# Recognition of bacterial guanine deaminase by a minibinder

The target was a bacterial guanine deaminase.

Target sequence: MRLVIEQARKNPKWPFGAVIVDTRNGDVLGSGVNTGADSPLLHGEVVAMNDYVRRHGNQGWADTTLYTTGEPCSMCMSAMAWANLRRVVWGSSIDEIRRTDIVQIDLPAHEVALSARSFYTPELLLGGVLADHTNRLFRQAQRLRQSLPEAPSAELS

Starting binder sequence: QKKELIKRLKKIAEEIRELQIKQGKDPDSPSDNIGIDMPMVEENGSEETIKLAIKILEEVKEELQ

Predicted starting complex, target first:
Amino acid sequence: MRLVIEQARKNPKWPFGAVIVDTRNGDVLGSGVNTGADSPLLHGEVVAMNDYVRRHGNQGWADTTLYTTGEPCSMCMSAMAWANLRRVVWGSSIDEIRRTDIVQIDLPAHEVALSARSFYTPELLLGGVLADHTNRLFRQAQRLRQSLPEAPSAELS
Amino acid sequence: QKKELIKRLKKIAEEIRELQIKQGKDPDSPSDNIGIDMPMVEENGSEETIKLAIKILEEVKEELQ
Repeated sequence: MRLVIEQARKNPKWPFGAVIVDTRNGDVLGSGVNTGADSPLLHGEVVAMNDYVRRHGNQGWADTTLYTTGEPCSMCMSAMAWANLRRVVWGSSIDEIRRTDIVQIDLPAHEVALSARSFYTPELLLGGVLADHTNRLFRQAQRLRQSLPEAPSAELS
Repeated sequence: QKKELIKRLKKIAEEIRELQIKQGKDPDSPSDNIGIDMPMVEENGSEETIKLAIKILEEVKEELQ
């Protein structure tokens, strides 16, 4: 989790960081932070998964664990379901992130996983890990967005 | 062996919940609590995954103390 907080600091207004690690030895196999300014698909989790594929190919997902600062949205959770990424750990809940004025699809990651149960059998969905720290990141991000006027409007998730 | 690991995991999750409530964390958002899909871990989890979950929750418990 601490490495994912470091990734999130690279985008302090939108602190969605993710790392993919080898479950057995803890090696970092991929990392990412939200780059929604470049594409609406580029959530931290998706960036980390793309980084993983660049480094290791589209294989070995079942032996990894993904850590992220915020509960995965339905897009990212569906991506993990397609990859059969079996272990997902997050900090801040969707509800907590929404309280910082970030638009969220109101669909818990657990429910997305249940909807994919015909082909996706995750082993661990664990939230609230270091939530005191990740909630602080999202609240600080909210303050930054409010204190820094932007020339054109921009929305990131 | 798996059953013993599951018992330990459930116990530490309960201990963390009790610590969070006792510390009065967040009168506005109980969503700060640890959330784990226990039936999923019981049904699908390998011993390696259960041990990982225990390690993570032990670290969380240490942070709360």

All structures described here were modeled, and every binding outcome is a prediction drawn from those models rather than a measurement.

## Trial 1: I36→L + E63→D

I36→L + E63→D was expected to leave binding about the same, so the starting design remained the parent sequence. In the binder's central loop, I36 had rested against target L124 and L126, whereas leucine reached only L126. In helix 3, D63 kept the contact with target L130 and added a hydrogen bond to H133, while binder D32 lost its bond to target N135. Gains and losses may have canceled.

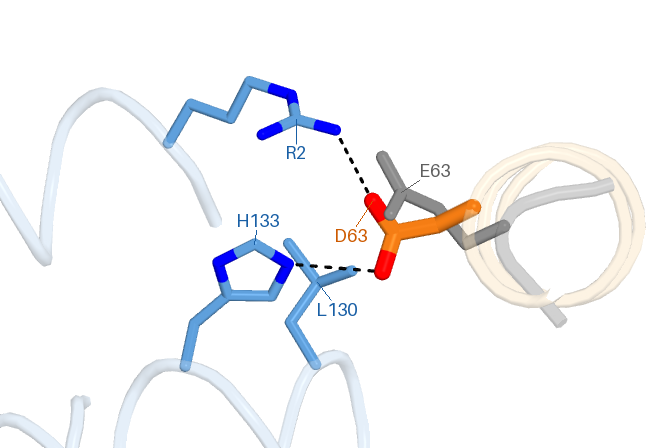
E63→D near target R2, L130 and H133, with the old side chain gray, the new one orange and target residues blue. Each close-up shows one of several predicted models, with close polar atoms joined by dashes; the text goes by what most predictions agree on, which may be fewer bonds.

## Trial 2: G45→A

G45→A was computed to be roughly neutral and was not retained. In the loop between binder helices 2 and 3, the added methyl group turned a glancing approach to target E123 into a packing contact. Small losses elsewhere, including binder D37's backbone hydrogen bond to target L125, perhaps offset it.

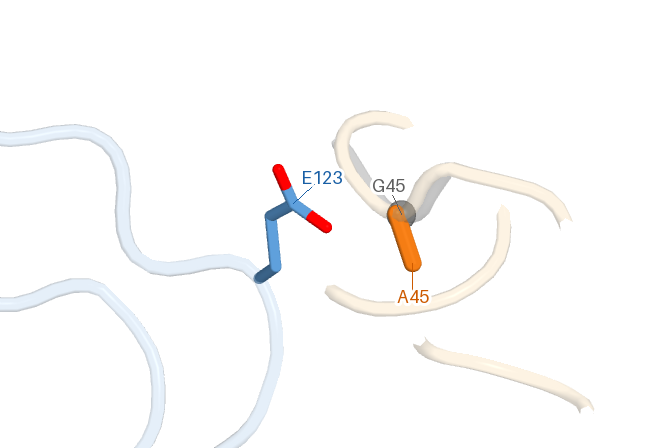
G45→A beside target E123.

## Trial 3: S31→Q + I34→N + S46→R

S31→Q + I34→N + S46→R was expected to hurt greatly, and the variant could not be placed reliably on the target. In the parent sequence, loop residue S31 had only skimmed the surface, I34 had covered target G128 and V129, and S46 had hydrogen-bonded to target E123 through both backbone and side chain. Losing either the nonpolar cover or the serine's fit could have been responsible.

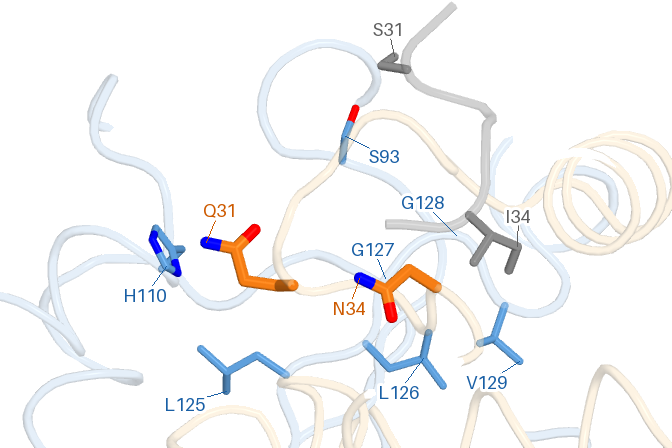
I34→N and S31→Q laid onto the earlier pose, near target S93, H110 and L125 through V129.

## Trial 4: D32→E + D37→P

D32→E + D37→P was computed to be unfavorable. Binder D32 had bonded to target N135, close to the like-charged E96; glutamate made no lasting contact. Binder D37 had hydrogen-bonded to target H110 and the backbone of L125, but proline merely leaned on L125. With neither a backbone NH nor a polar side chain, proline is poorly equipped to bond along the edge of a strand.

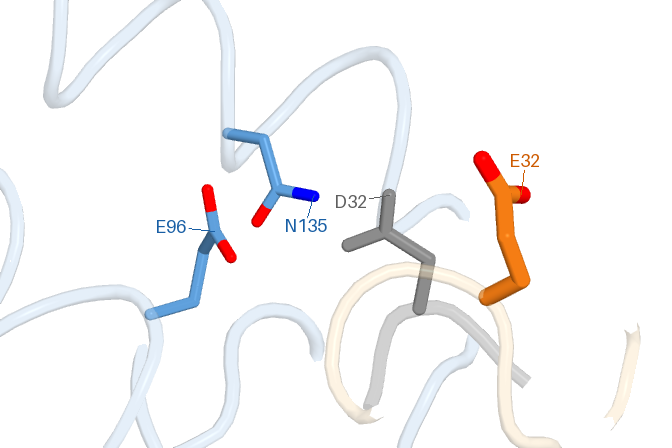
D32→E with target E96 and N135.

## Trial 5: I36→K + V41→Y + G45→V

A large penalty was predicted for I36→K + V41→Y + G45→V. Lysine abandoned target L124 and L126, and neighboring binder G35 lost its backbone bond to target G127. In helix 2, Y41 met target P122 instead of L124, while V45 lay against E123. Offering a charge to a leucine patch was a plausible cause, though it was not tested alone.

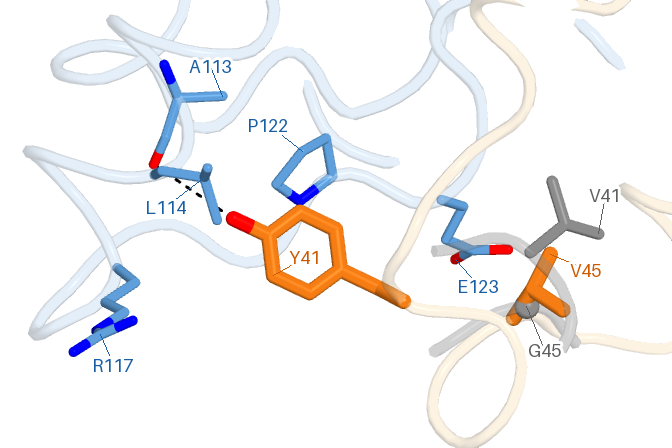
V41→Y and G45→V near target P122 and E123, with the old binder laid onto the new pose.

## Trial 6: E48→N + A53→Q + E63→M

E48→N + A53→Q + E63→M, all in binder helix 3, was expected to hurt severely. E48 had lain against target T23 and R24, forming a salt bridge with the arginine, and the shorter, neutral asparagine kept none of this. Q53 extended alanine's contact with target L124 to L126, and M63 still met L130. The missing charge pair was the most evident loss.

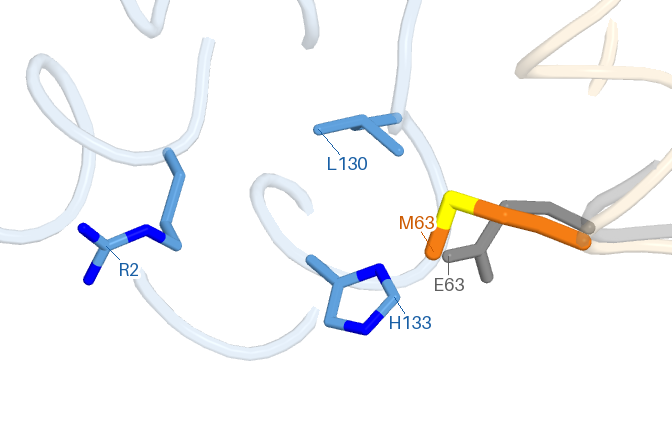
E63→M near target R2, L130 and H133.

## Trial 7: G35→Q + G45→A + E63→D

G35→Q + G45→A + E63→D was computed to be favorable and became the parent sequence. Binder Q35 preserved glycine's backbone hydrogen bond to target G127 and added packing there. A45 settled against target E123. D63 kept L130 and gained a salt bridge to target R2 and a hydrogen bond to H133, both natural partners for a carboxylate.

The last two mutations had appeared in neutral trials, which pointed toward Q35 or the combination without isolating either.

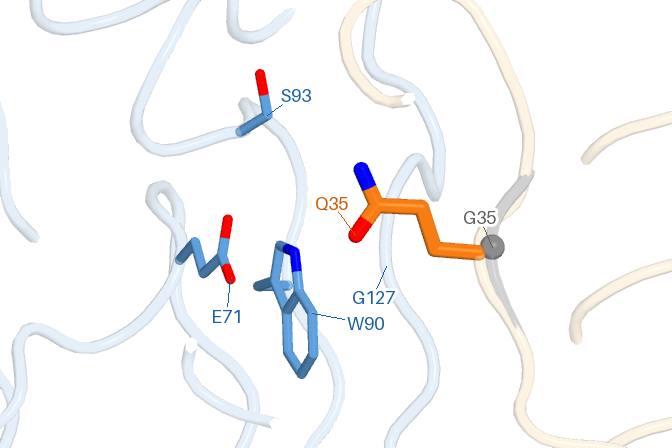
G35→Q among target E71, W90, S93 and G127.

## Trial 8: E48→D + A53→I + V60→L

E48→D + A53→I + V60→L was expected to hurt. Binder D48 maintained the salt bridge to target R24, and I53 still met L124, but L60 lay against target L130 rather than V129. Binder A45 and the S46 side chain also lost hold of target E123. The bulkier residues may have changed how helix 3 sat on the surface.

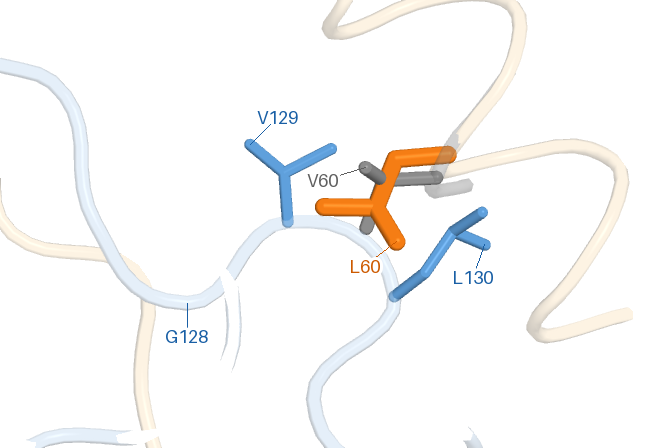
V60→L beside target G128, V129 and L130.

## Trial 9: N44→Q + A45→G + I56→Y

The models rated N44→Q + A45→G + I56→Y unfavorable. At the end of helix 2, Q44 kept the hydrogen bond to the backbone of target P122, but G45 gave up packing with E123. In helix 3, I56 had contacted target Y67, L126 and V129; tyrosine gained a hydrogen bond to Y67 and lost V129. Binder D63 also parted from target L130 and H133, suggesting that the ring was awkward to accommodate.

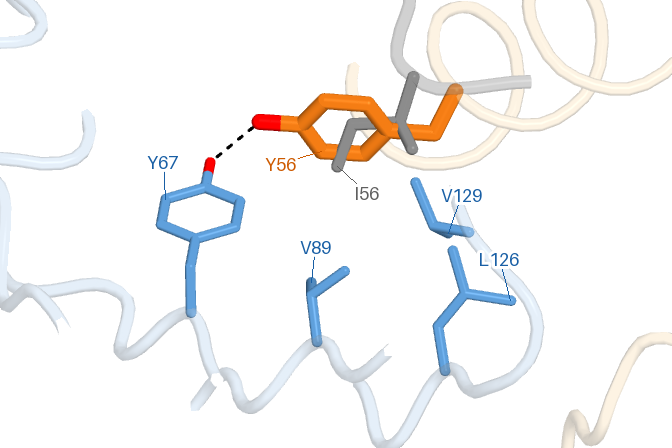
I56→Y among target Y67, V89, L126 and V129.

## Trial 10: I34→Y + E48→N

I34→Y + E48→N was computed to be strongly unfavorable. Binder Y34 touched target G128 but not V129, and N48 again forfeited the salt bridge to target R24. The recurrence of N48 in a heavy loss suggested that the charge mattered, although the tyrosine could have contributed.

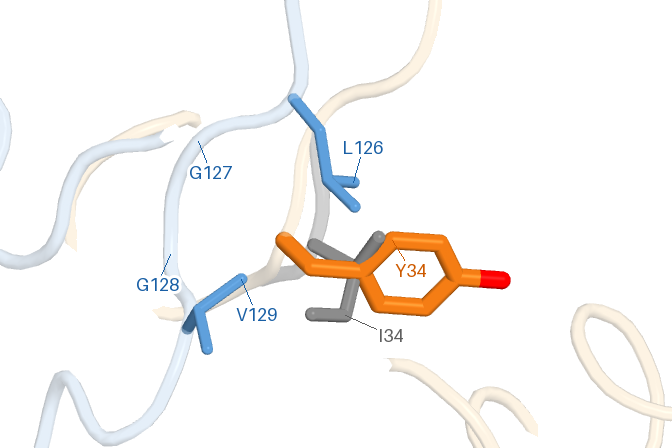
I34→Y next to target L126 through V129.

## Trial 11: S31→G + I34→V + D37→A

Trimming the binder's central loop with S31→G + I34→V + D37→A was expected to hurt. S31 had hydrogen-bonded to target R99, I34 had covered G128 and V129, and D37 had bonded to H110. Each smaller replacement only grazed the target, so the loop probably lacked the reach and polar groups to hold on.

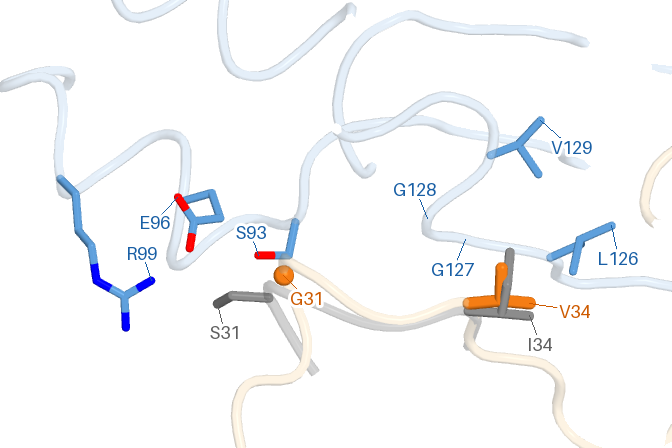
S31→G and I34→V near target S93, E96, R99 and L126 through V129.

## Trial 12: S46→L

S46→L alone was expected to hurt greatly, and no trustworthy binding arrangement emerged. Binder S46 had held target E123 through backbone and side-chain hydrogen bonds. Leucine removed the hydroxyl and added nonpolar bulk beside a carboxylate. Together with the earlier arginine variant, this implied a need for a small hydrogen-bond donor.

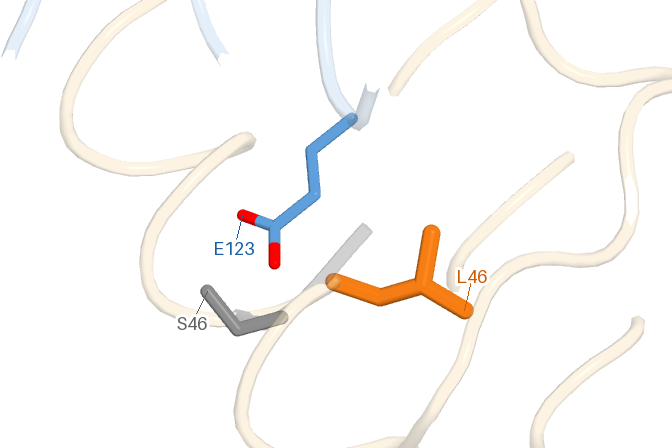
S46→L beside target E123.

## Trial 13: V41→P + L52→I

V41→P + L52→I was computed to be highly unfavorable. Both binder positions had made only marginal contact, V41 near target E123 and L124, and L52 near T23, T65, Y67 and R87. The replacements made even less. The damage may have been indirect: proline can distort a helix, and adjacent binder M40 lost target P122 and L125, while I36 lost L124.

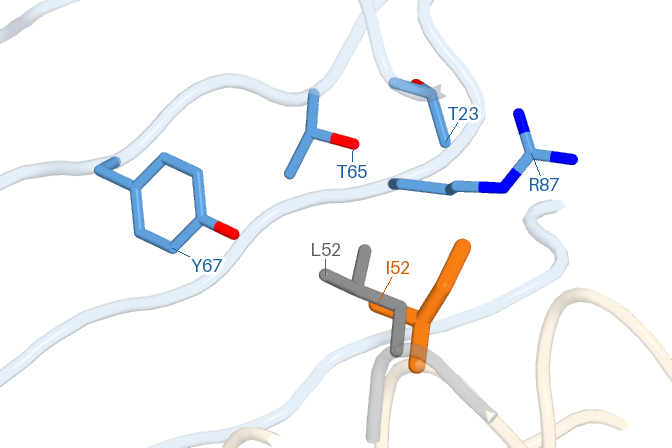
L52→I near target T23, T65, Y67 and R87.

## Trial 14: I34→D + Q35→N

A steep loss was predicted for I34→D + Q35→N, and the binder shifted on the target. D34 bonded to target N135 instead of covering G128 and V129, and N35 lacked the backbone bond to G127. Binder I36 slid from target L124 toward G128 and V129. Removing the nonpolar side chain at 34 may have let the loop slip out of register.

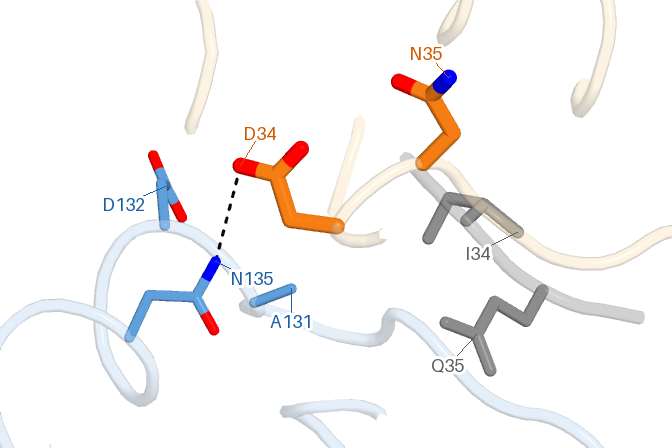
I34→D and Q35→N near target A131, D132 and N135, with the old binder laid onto the new pose.

## Trial 15: I16→V + I56→N

I16→V + I56→N was expected to help, and it was adopted as the parent sequence. Binder position 16, in helix 1, made no persistent target contact with either residue. N56 gave up target L126 and V129 in this model but stayed against Y67 and hydrogen-bonded to it. Tyrosine had also made that bond, so asparagine's advantage may have been supplying it with less bulk. An indirect contribution from V16 could not be excluded.

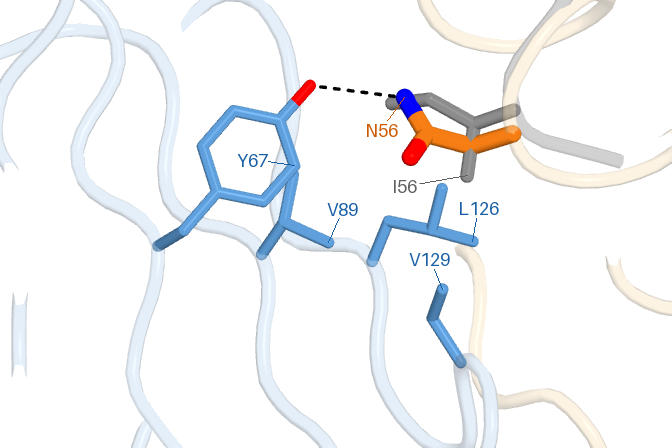
I56→N among target Y67, V89, L126 and V129.

## Trial 16: Q35→Y + A45→K

Q35→Y + A45→K was computed to be very unfavorable. Binder Y35 kept the backbone bond to target G127 and spread over W90, H110 and L125. K45, despite its complementary charge, lost alanine's contact with target E123, and binder S46 lost its hydrogen bonds to that glutamate. Disruption around E123 apparently outweighed the new aromatic contacts.

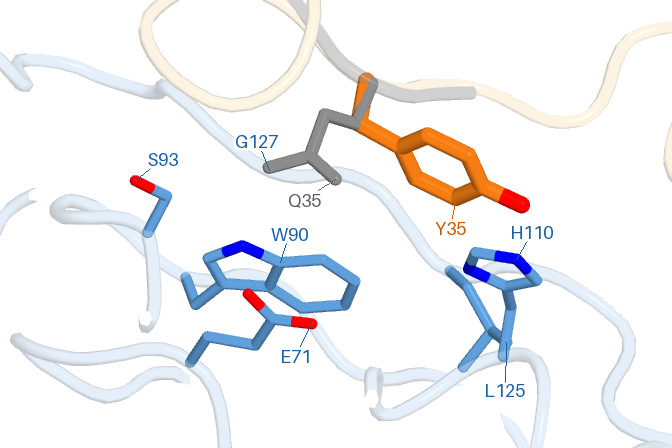
Q35→Y among target E71, W90, S93, H110, L125 and G127.

## Trial 17: D32→N

On its own, D32→N was expected to help, and the variant became the parent sequence. Binder D32 had by then no stable target contact, and asparagine only brushed target D132. Nearby, however, binder P30 gained a backbone bond to target S93 and contact with D95, and the S31 backbone bonded to N135. Removing a negative charge near target D95, E96 and D132 probably let the loop settle more closely.

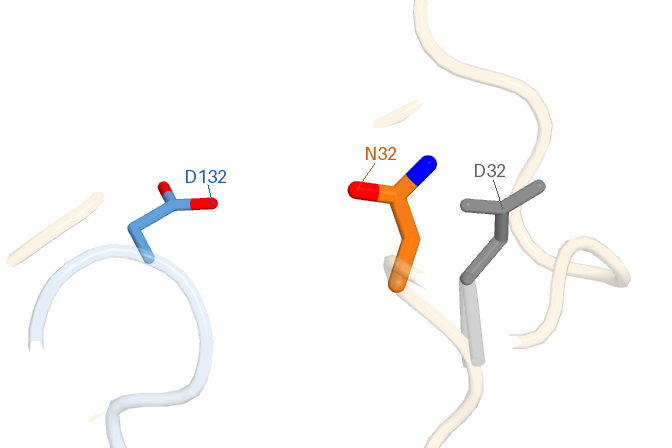
D32→N near target D132.

## Trial 18: I36→T + S46→K

I36→T + S46→K was computed to be unfavorable. The smaller, more polar threonine scarcely reached target L124 and L126. K46 kept the backbone bond to target E123 but not the side-chain bond, and binder M40 lost E123 and L124. As with arginine at this position, a positive charge seemed no substitute for serine's geometry.

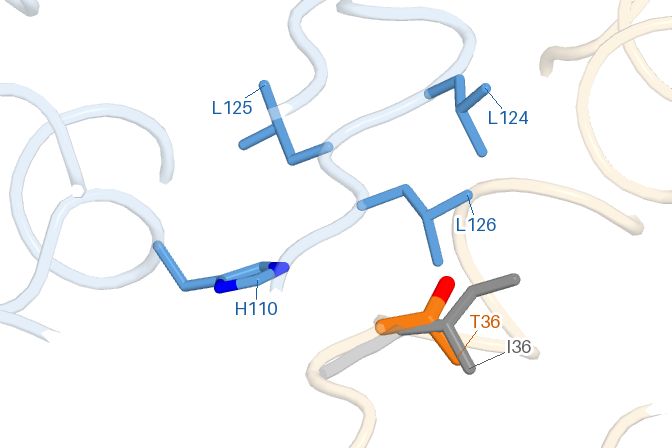
I36→T with target H110, L124, L125 and L126.

## Trial 19: I36→L + D37→N + L57→A

I36→L + D37→N + L57→A was expected to hurt greatly. Binder L36 left target L124 and L126 for H110, while N37, previously marginal as aspartate, engaged L124 and the backbone of L125. Position 57 in helix 3 remained only loosely near L126. Binder K25 lost its salt bridge to target D132, and P30 lost S93 and D95. Since L36 had been tolerated earlier, the loop's rearrangement likely depended on the accompanying mutations or the changed parent sequence.

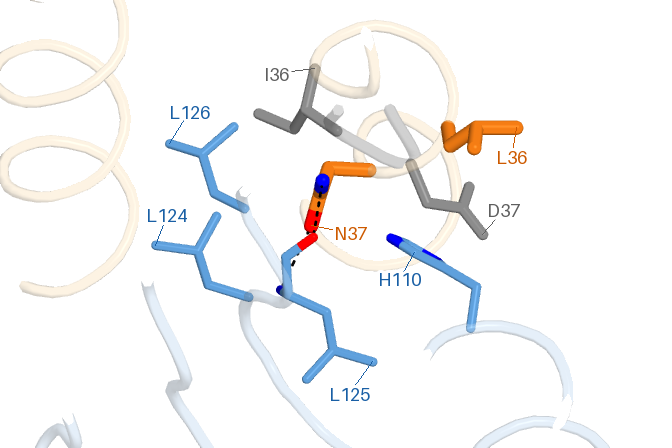
D37→N and I36→L with target H110, L124, L125 and L126.

## The resulting design

The best design was the parent sequence from trial 17, carrying I16→V + D32→N + G35→Q + G45→A + I56→N + E63→D. It was predicted to bind far better than the starting design, with a confidently modeled interface.

Final binder sequence: QKKELIKRLKKIAEEVRELQIKQGKDPDSPSNNIQIDMPMVEENASEETIKLAIKNLEEVKEDLQ

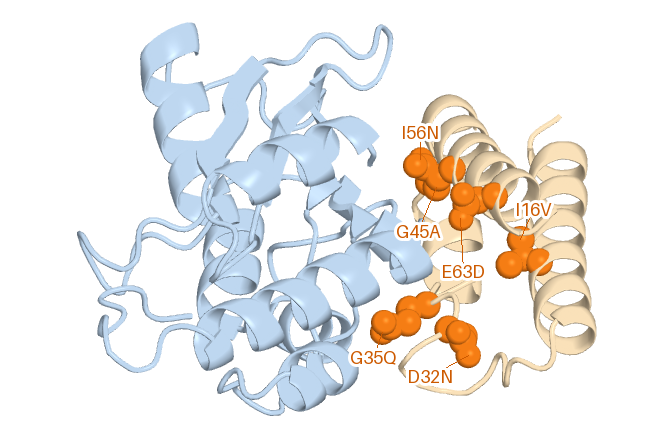
The final complex, with the target pale blue, the binder pale orange and side chains that differ from the start as orange spheres.

## What the predictions favored

The interface centered on the target segment from P122 to L130. The predictions favored nonpolar cover for it, supplied by binder I34, I36, M40, A53 and V60, together with a backbone hydrogen bond from Q35 to target G127. Target E123 was best served by small neighbors: alanine at binder position 45, serine at 46 and the hydrogen-bonding T49, which also reached target R87.

Around this core, the favored design placed acidic residues opposite arginines, with binder E48 facing target R24, and E59 and D63 facing R2. It used a compact amide at 56 for target Y67, a neutral amide at 32 beside the target's acidic patch, and K25 to pair with target D132.

The predictions argued against bulky residues at binder position 46, polar or charged residues at 34 and 36, loss of the charge at 48, and proline at 37 or 41. Of these, only the sensitivity of position 46 was shown by a single mutation; the rest were inferred from combinations.